Client: The target is a DUF3052 domain-containing protein: MQETIKKFKFKDKGIVLNAPDSLEDKFVELGFETSLHKEDKSKNTLVFINNQKEYLDFLTNSLERIEDDSVLWFGYPKGTSKIKTDINRDTIRTTGEEFGITTVTAVSINETWSALRFRPIDKVGKR

The starting antibody Fv, numbered sequentially along each chain, is: VH: EVQLVQSGAEVKKPGASVKVSCKASGYYFPYRNIHWVRQAPGQGLEWIGGIRIDNDKLFYRRKFQGRVTMTADTSTSTVYMELSSLRSEDTAVYYCARAFGRSFYFAYWGQGTLVTVSS VL: DVQVTQSPSSLSASVGDRVTITCRSSESVVDSKGRNQLSWYLHKPGKAPQLLIYEASIRASGVPDRFSGSGSGTDFTLTISSLQPEDFATYYCQQSLGDTATFGQGTKVEIK

This is the structural model for those sequences.
């Protein structure tokens, strides 16, 4: 877990949202918080999403609480996982672009989960 | 593939109403806005209004407020626009369009529906 | 009410020409996050409009590199660097600050 967390390149305390219970416990043991703060924008954020509904809920209702061009990752089920879902790497990218963010890199979390890092479209070369 | 498929052309008399449908497919229908834009013969594009699907919030251009009604049916992924008290000036091609997120950037468009109002 | 005015109303051009269209809003289109709420569309008779540029300068997916947008505040420009046969159309800018949308009157680009 610690080596996997280094891949996210968080610059300070992280916030992990909507993680599976087993993964959430591990993140909490390493000092991660599990909810967004009302007053402060989050600078280091990992959001687990199972499907388009969860992803769009975050983009619509929570993205404004993420600091602009901060460290933002979305964790999602791998295509080889047993999790039935209507999202994949391509649909996560194209949906995010509707909200002004796009993918820059990916990491594997474990056998079930991958993560995609996002930045504002205008900070990621021409697309 | 995102697709918006509109109902067919209509011919109406002044004073009547018209209801145009817009069936969406290829994406998760809630949490996005559907808007209506028209073009009368020889005129430019004119925004009429829109609906935010997830909470039914409505947006109207002031000149249409009171004559236009917009509704959504999430079970069929369909938005409806009804324009009442039709005048000859309402003759136009009516487009539905899906915006990016909650913006007013109309990235996806229906094929258009010709509404003709004549006596 | 926000007024959105394009210039010119029409122009004639040849394939390969550089075309510039301007858009002026009577009020600033800058939102609370500093983003210009302005977009550009292409419209051909018998076809649906097509989004070209959003947030003043971001090219929509699939739009060729010859289209570019610039400007801020109240004054905006769409540039077509080398006009192609498929680019003869009417172009619209749209202001969308404040939960409304206002299109310019359009600029018709015709074959010379």
């Amino acid at each position: 877990m610690q080596e996997t967390i280094k891949k996210f390149k968080f610059k300070d305390k992280g916030i992990v949202l909507n993680a599976p219970d087993s993964l959430e416990d591990k993140f909490v043991e390493l000092g991660f918080e599990t909810s967004l703060h009302k007053e402060d924008k989050s600078k280091n954020t990992l959001v687990f999403i199972n499907n388009q509904k969860e992803y769009l809920d975050f983009l619509t209702n929570s993205l404004e609480r993420i600091e602009d061009d901060s460290v933002l990752w979305f964790g999602y089920p791998k295509g080889t996982s047993k999790i039935k879902t209507d999202i994949n790497r391509d649909t996560i990218r194209t949906t995010g672009e509707e909200f002004g963010i796009t993918t820059v890199t990916a990491v594997s979390i474990n056998e079930t989960w991958s993560a995609l890092r996002f930045r504002p479209i205008d900070k990621v070369g021409k697309r | 593939e995102v697709q918006l498929v509109q109902s067919g052309a209509e011919v109406k008399k002044p004073g009547a109403s018209v209801k145009v449908s817009c069936k969406a497919s290829g994406y998760y229908f809630p949490y996005r806005n559907i808007h209506w834009v028209r073009q009368a013969p020889g005129q430019g594009l004119e925004w009429i209004g829109g609906i935010r699907i997830d909470n039914d919030k409505l947006f109207y251009r002031r000149k249409f407020q009171g004559r236009v009604t917009m509704t959504a049916d999430t079970s069929t992924s369909t938005v409806y626009m009804e324009l009442s008290s039709l005048r000859s000036e309402d003759t136009a091609v009516y487009y539905c369009a899906r915006a990016f997120g909650r913006s007013f950037y109309f990235a996806y468009w229906g094929q258009g529906t010709l509404v003709t109002v004549s006596s | 009410d926000v007024q959105v005015t394009q210039s010119p109303s029409s122009l004639s051009a040849s394939v390969g020409d550089r075309v510039t269209i301007t858009c002026r809003s009577s009020e600033s289109v800058v939102d609370s996050k500093g983003r210009n709420q302005l977009s550009w569309y292409l419209h051909k008779p018998g076809k649906a409009p097509q989004l070209l540029i959003y947030e003043a300068s971001i090219r929509a997916s699939g739009v060729p590199d010859r289209f570019s947008g610039s400007g801020s505040g109240t004054d905006f420009t769409l540039t077509i660097s080398s006009l192609q046969p498929e680019d003869f159309a009417t172009y619209y800018c749209q202001q969308s600050l404040g939960d409304t949308a206002t299109f310019g009157q359009g600029t018709k680009v015709e074959i010379k």

Consultant: All structures and binding effects here are computed predictions, not measurements.

Client: What does VH P30L+Y31W+F100Y do?

Consultant: Computed binding goes down sharply. In the starting design, VH Tyr31 rests against target Leu56 and hydrogen-bonds to target Asp57, VH Pro30 grazes that leucine, and VH Phe100 lies against target Glu98. The variant cannot be placed reliably, and no single mutation can be blamed.

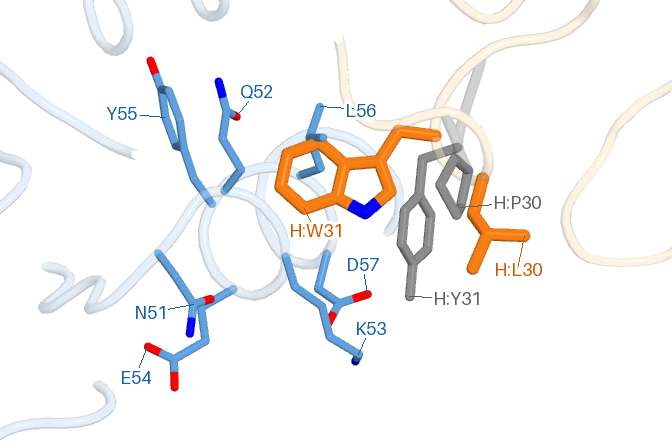
VH Y31W+P30L is overlaid on the earlier pose near target Leu56 and Asp57, with old side chains gray, new ones orange and target residues blue. Each close-up shows one of several predicted models, with close polar atoms joined by dashes; the text follows the consensus of the predictions, so the two can differ.

Client: And VH F100K+G101N+R102T, in CDR-H3?

Consultant: It sends computed binding far down. VH Phe100 and the VH Gly101 backbone originally engage target Glu98, while VH Arg102 leans on target Thr60. Lysine might seem suited to a nearby glutamate, but rewriting three consecutive residues may distort the loop, and no dependable pose emerges.

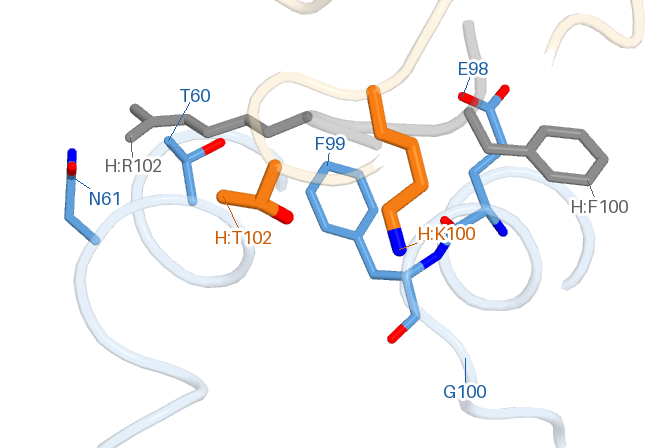
VH F100K+R102T is overlaid on the earlier pose near target Thr60 and Glu98.

Client: What about VL Y54F?

Consultant: Computed binding is about level, so the start remains the incumbent. This framework tyrosine brushes target Glu97 and Ile121, and phenylalanine keeps only the latter contact. A few contacts shift elsewhere, but the hydroxyl appears to matter little.

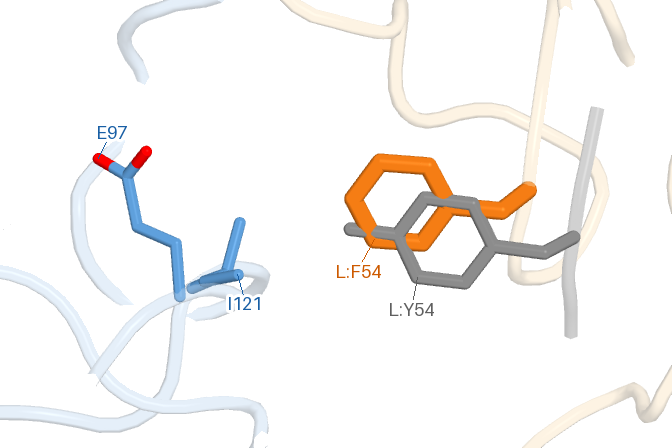
VL Y54F is shown with target Glu97 and Ile121.

Client: How does VH P30Y+R32N with VL I58V fare?

Consultant: Computed binding drops steeply. VH Arg32 lies against target Leu56 and forms a salt bridge with target Glu98, which neutral asparagine cannot do. VH Pro30 has only a glancing contact and VL Ile58 no steady one. The variant's pose is too uncertain to separate the effects.

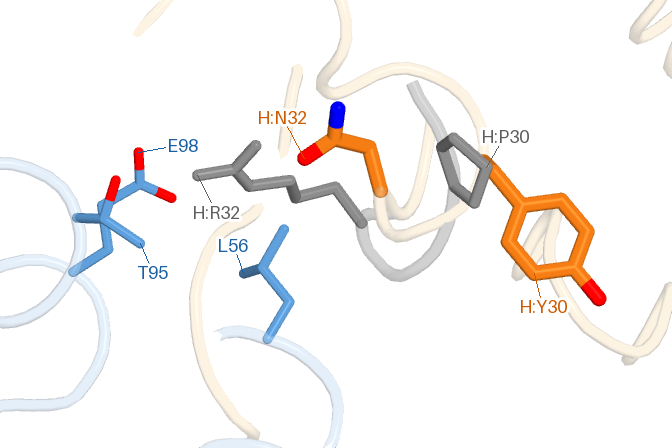
VH R32N+P30Y is overlaid on the earlier pose near target Leu56 and Glu98.

Client: What happens with VH A99G+F100Y+R102N?

Consultant: There is a large fall in computed binding, with no trustworthy pose. In the incumbent, VH Ala99 skims target Glu98, VH Phe100 presses against it, and VH Arg102 meets target Thr60. Glycine could loosen the loop and asparagine has less reach, though neither change is isolated.

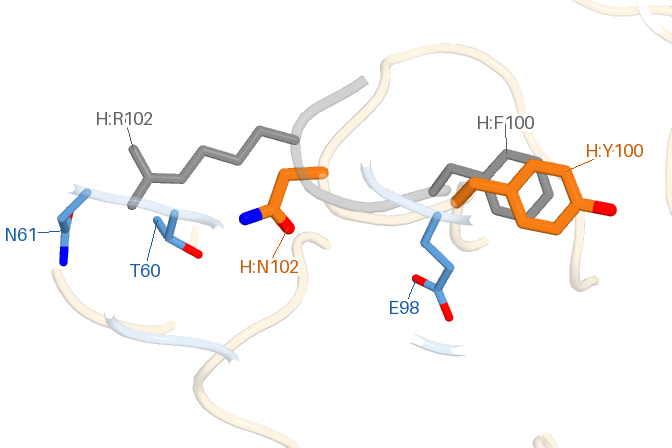
VH R102N+F100Y is overlaid on the earlier pose near target Thr60, Asn61 and Glu98.

Client: And VH Y28F alone?

Consultant: Computed binding goes down. VH Tyr28 lies along target Gln52, Lys53 and Leu56, whereas the phenylalanine variant has no reliable placement. Only a hydroxyl is removed, and it has no evident hydrogen bond to the target in this incumbent, so the contacts don't explain the loss.

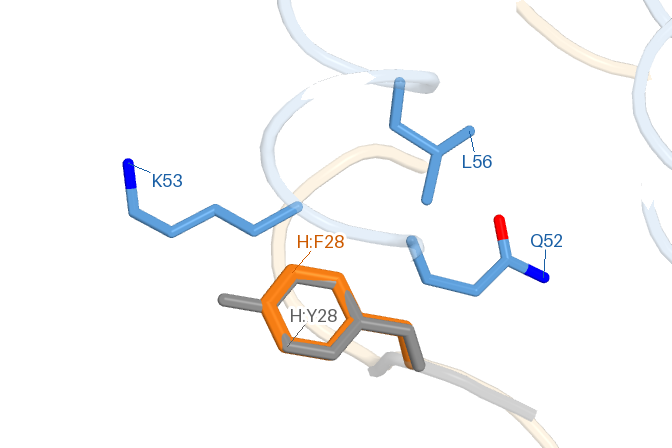
VH Y28F is shown with target Gln52, Lys53 and Leu56.

Client: What of VH Y28W+P30L+F100R?

Consultant: Computed binding falls a long way. Two larger side chains enter CDR-H1 beside target Leu56, and arginine replaces the ring against target Glu98. Crowding or lost packing could be responsible, but the new contacts cannot be predicted with confidence.

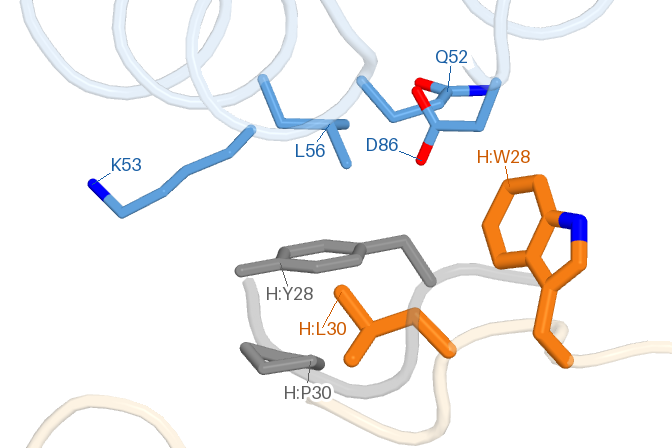
VH Y28W+P30L is overlaid on the earlier pose near target Gln52, Lys53 and Leu56.

Client: What does VH R32Y do?

Consultant: Computed binding goes up sharply, making this the incumbent. Tyrosine trades arginine's salt bridge with target Glu98 for a hydrogen bond, and its packing extends from target Leu56 to Glu98 and Phe99. An aromatic ring probably suits this partly hydrophobic patch better than a flexible, charged chain.

Nearby, VH Tyr28 gains a hydrogen bond to target Asp86, VH Tyr31 reaches target Thr60, and VH Gly101 bonds backbone to backbone with target Glu98.

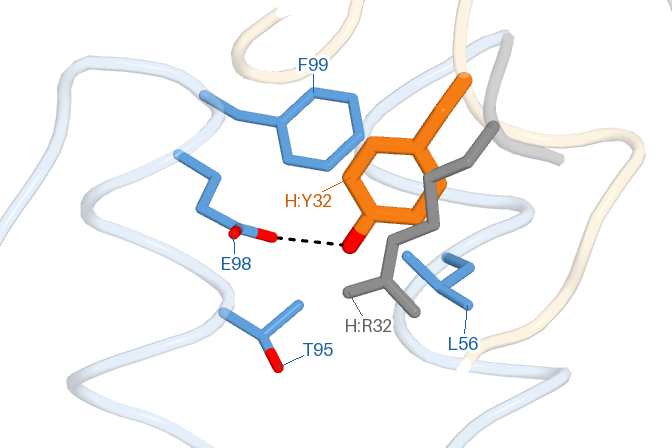
VH R32Y is shown with target Leu56, Glu98 and Phe99.

Client: And VH Y32F at that same position?

Consultant: Computed binding is essentially unchanged, so tyrosine stays. Phenylalanine loses the hydrogen bond to target Glu98 but still fits against target Leu56, Glu98 and Phe99. That suggests the ring supplies most of the benefit.

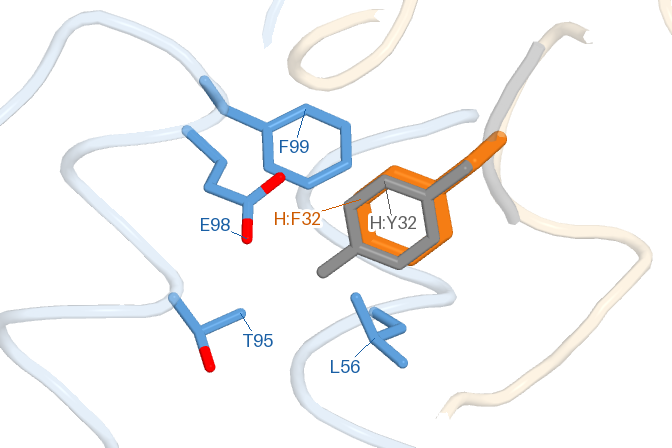
VH Y32F is shown with target Leu56, Glu98 and Phe99.

Client: How about VH G101L?

Consultant: It takes computed binding far down. VH Gly101 comes close enough to hydrogen-bond with the backbone of target Glu98, while the leucine variant has no settled pose. There may be no room for its side chain, or the loop may need a conformation that glycine adopts more easily.

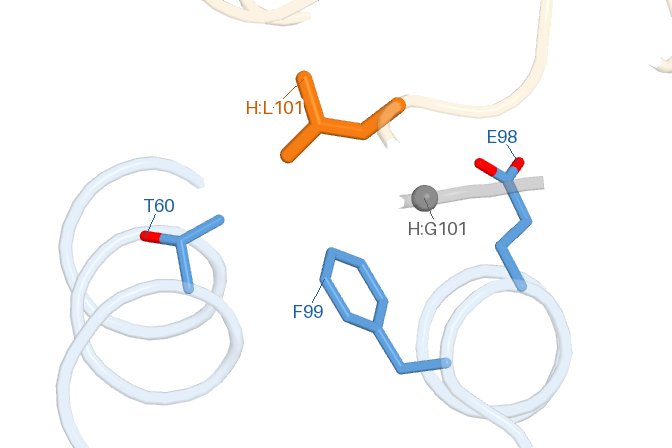
VH G101L is shown with target Thr60, Glu98 and Phe99.

Client: What happens with VH Y31T?

Consultant: Computed binding goes down heavily. VH Tyr31 spans target Leu56, Asp57 and Thr60 and hydrogen-bonds to the aspartate, whereas threonine reaches only the leucine. VH Tyr28 and Tyr32 also lose their hydrogen bonds to the target. The long aromatic side chain seems both to cover this helix and to steady its neighbors.

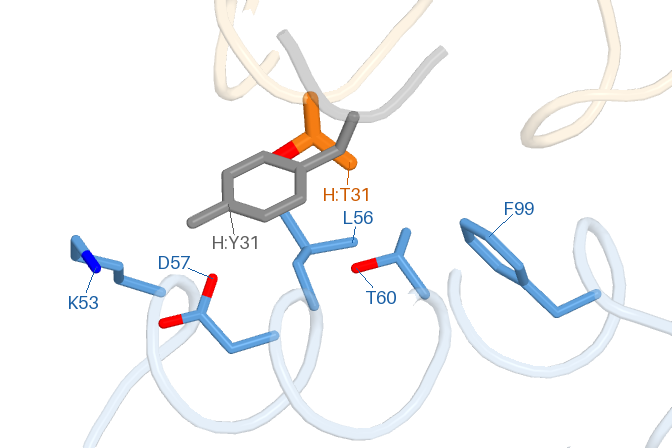
VH Y31T is shown with target Leu56, Asp57 and Thr60.

Client: And VH R52N+R98N with VL E55N?

Consultant: Computed binding is much lower, and the pose becomes uncertain. VH Arg98 can no longer form its salt bridge with target Glu98, a plausible cost, while VH Arg52 only grazes target Thr60 and Asn61 in the incumbent. Neutralizing VL Glu55 might ease repulsion from target Asp122, but any benefit is hidden in this combination.

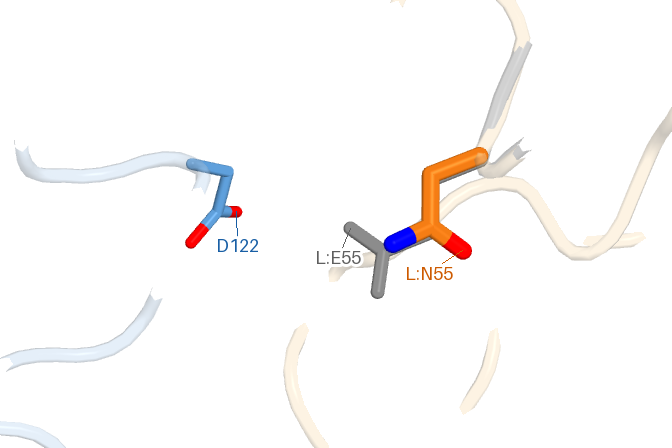
VL E55N is overlaid on the earlier pose near target Asp122.

Client: What about VL R35G?

Consultant: A steep drop in computed binding follows. VL Arg35 forms salt bridges with target Asp68 and Asp122 and lies against target Pro120, while glycine makes no lasting contact. VH Tyr31 also shifts away from target Asp57. Pairing with the two acids apparently outweighs arginine's closeness to the positive target Lys123.

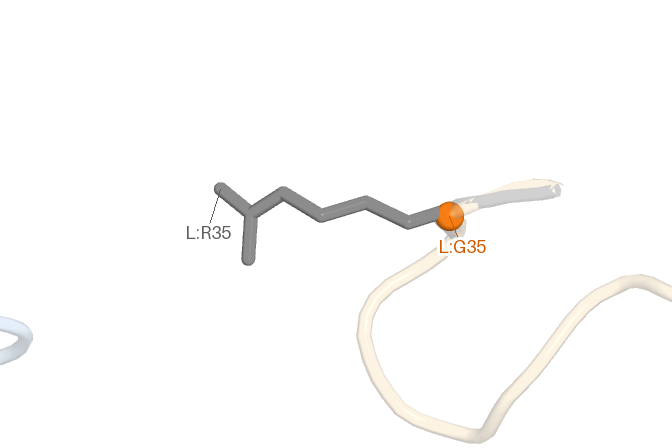
VL R35G is shown with the old binder overlaid on the new pose and no target residue near enough to draw.

Client: How does VH Y28F+R98D with VL K33E do?

Consultant: Computed binding goes far down, leaving no dependable pose. Phenylalanine cannot keep VH Tyr28's hydrogen bond to target Asp86. The other mutations put acids where VH Arg98 pairs with target Glu98 and VL Lys33 brushes target Asp68. Repulsion is a reasonable suspect, though its share is unknown.

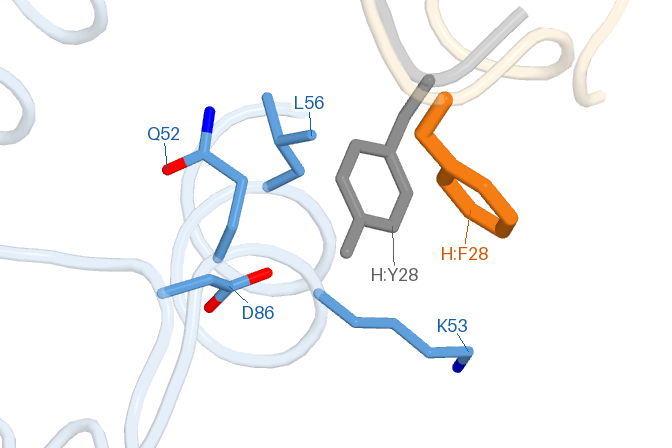
VH Y28F is overlaid on the earlier pose near target Gln52, Leu56 and Asp86.

Client: And VH Y28D+G101Y with VL K33Q?

Consultant: Computed binding falls greatly. Aspartate replaces a ring lying against target Gln52 and Leu56, and glutamine removes a positive charge near target Asp68. A bulky residue at VH 101 may disrupt the backbone bond to target Glu98, consistent with VH G101L, but the variant cannot be placed well enough to tell.

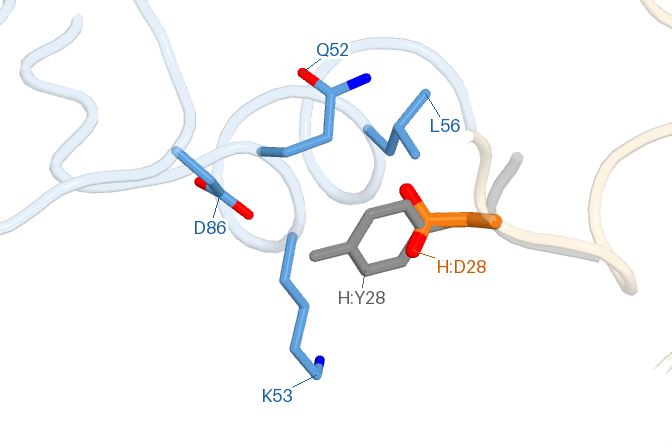
VH Y28D is shown with target Gln52, Leu56 and Asp86.

Client: What does VH Y28L do?

Consultant: Computed binding goes up, and this variant becomes the incumbent. Leucine gives up the hydrogen bond to target Asp86, keeps contact with target Gln52 and Leu56, and adds target Lys53. A branched aliphatic side chain may fit this helical surface better than a flat ring. Since phenylalanine fares worse than tyrosine in the starting design, hydrophobicity alone seems insufficient.

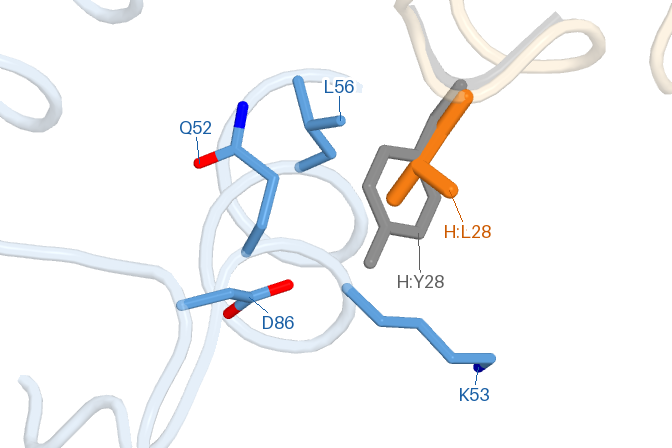
VH Y28L is shown with target Gln52, Lys53, Leu56 and Asp86.

Client: How about VH Y32F+N33D+N55K?

Consultant: Computed binding rises, so all three mutations are kept. VH Lys55 hydrogen-bonds to target Asn61, where the shorter asparagine has no steady contact. VH Phe32 retains the ring's packing without the hydrogen bond, and VH Gly101 gains another backbone hydrogen bond to target Glu98. Neither residue at VH 33 steadily touches the target.

Because VH Y32F alone is neutral in the earlier incumbent, the lysine is a plausible contributor, but an indirect effect of VH Asp33 cannot be excluded.

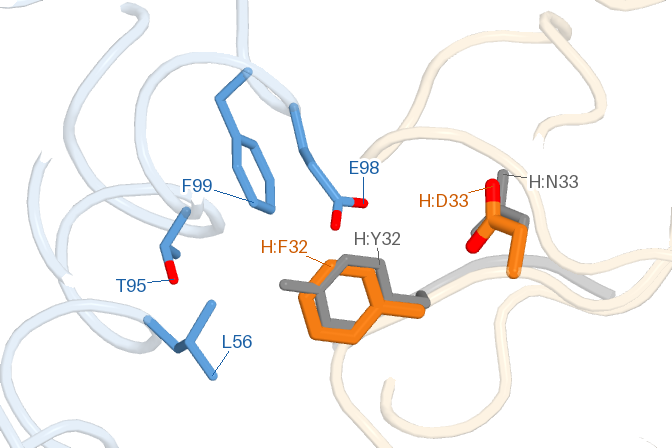
VH Y32F+N33D is shown with target Leu56, Glu98 and Phe99.

Client: Which design ranks highest overall?

Consultant: That one, with computed binding far above the start. It carries VH Y28L+R32F+N33D+N55K, and its interface is predicted with confidence.

Its sequence is: VH: EVQLVQSGAEVKKPGASVKVSCKASGYLFPYFDIHWVRQAPGQGLEWIGGIRIDKDKLFYRRKFQGRVTMTADTSTSTVYMELSSLRSEDTAVYYCARAFGRSFYFAYWGQGTLVTVSS VL: DVQVTQSPSSLSASVGDRVTITCRSSESVVDSKGRNQLSWYLHKPGKAPQLLIYEASIRASGVPDRFSGSGSGTDFTLTISSLQPEDFATYYCQQSLGDTATFGQGTKVEIK

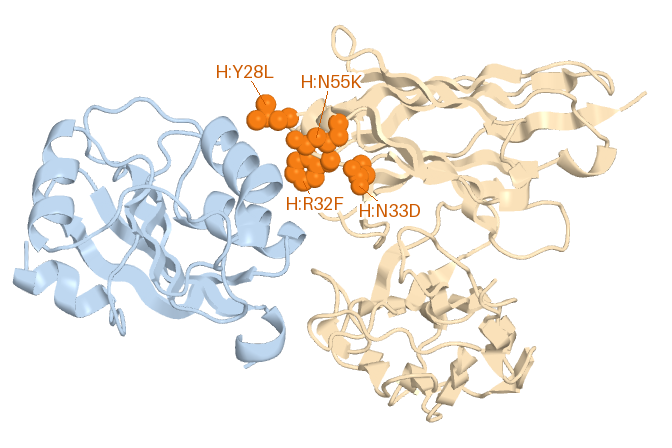
The whole final complex shows the target in pale blue, the binder in pale orange and side chains that differ from the start as orange spheres.

Client: So what does this target want from a binder?

Consultant: The predictions favor close CDR-H1 packing around target Leu56. That means leucine at VH 28, tyrosine at VH 31 to reach target Asp57 and Thr60, and tyrosine or phenylalanine at VH 32 against target Glu98 and Phe99.

They also favor glycine at VH 101 for the backbone bond to target Glu98, and arginine at VL 35 to pair with target Asp68 and Asp122. VH Lys55, Arg98, Phe100 and Arg102 make contacts that look useful, though they are varied only in combinations.

The predictions argue against bulk at VH 101, shortening VH Tyr31 or VL Arg35, and phenylalanine at VH 28. Less certainly, they also disfavor acidic side chains facing target Glu98 or Asp68.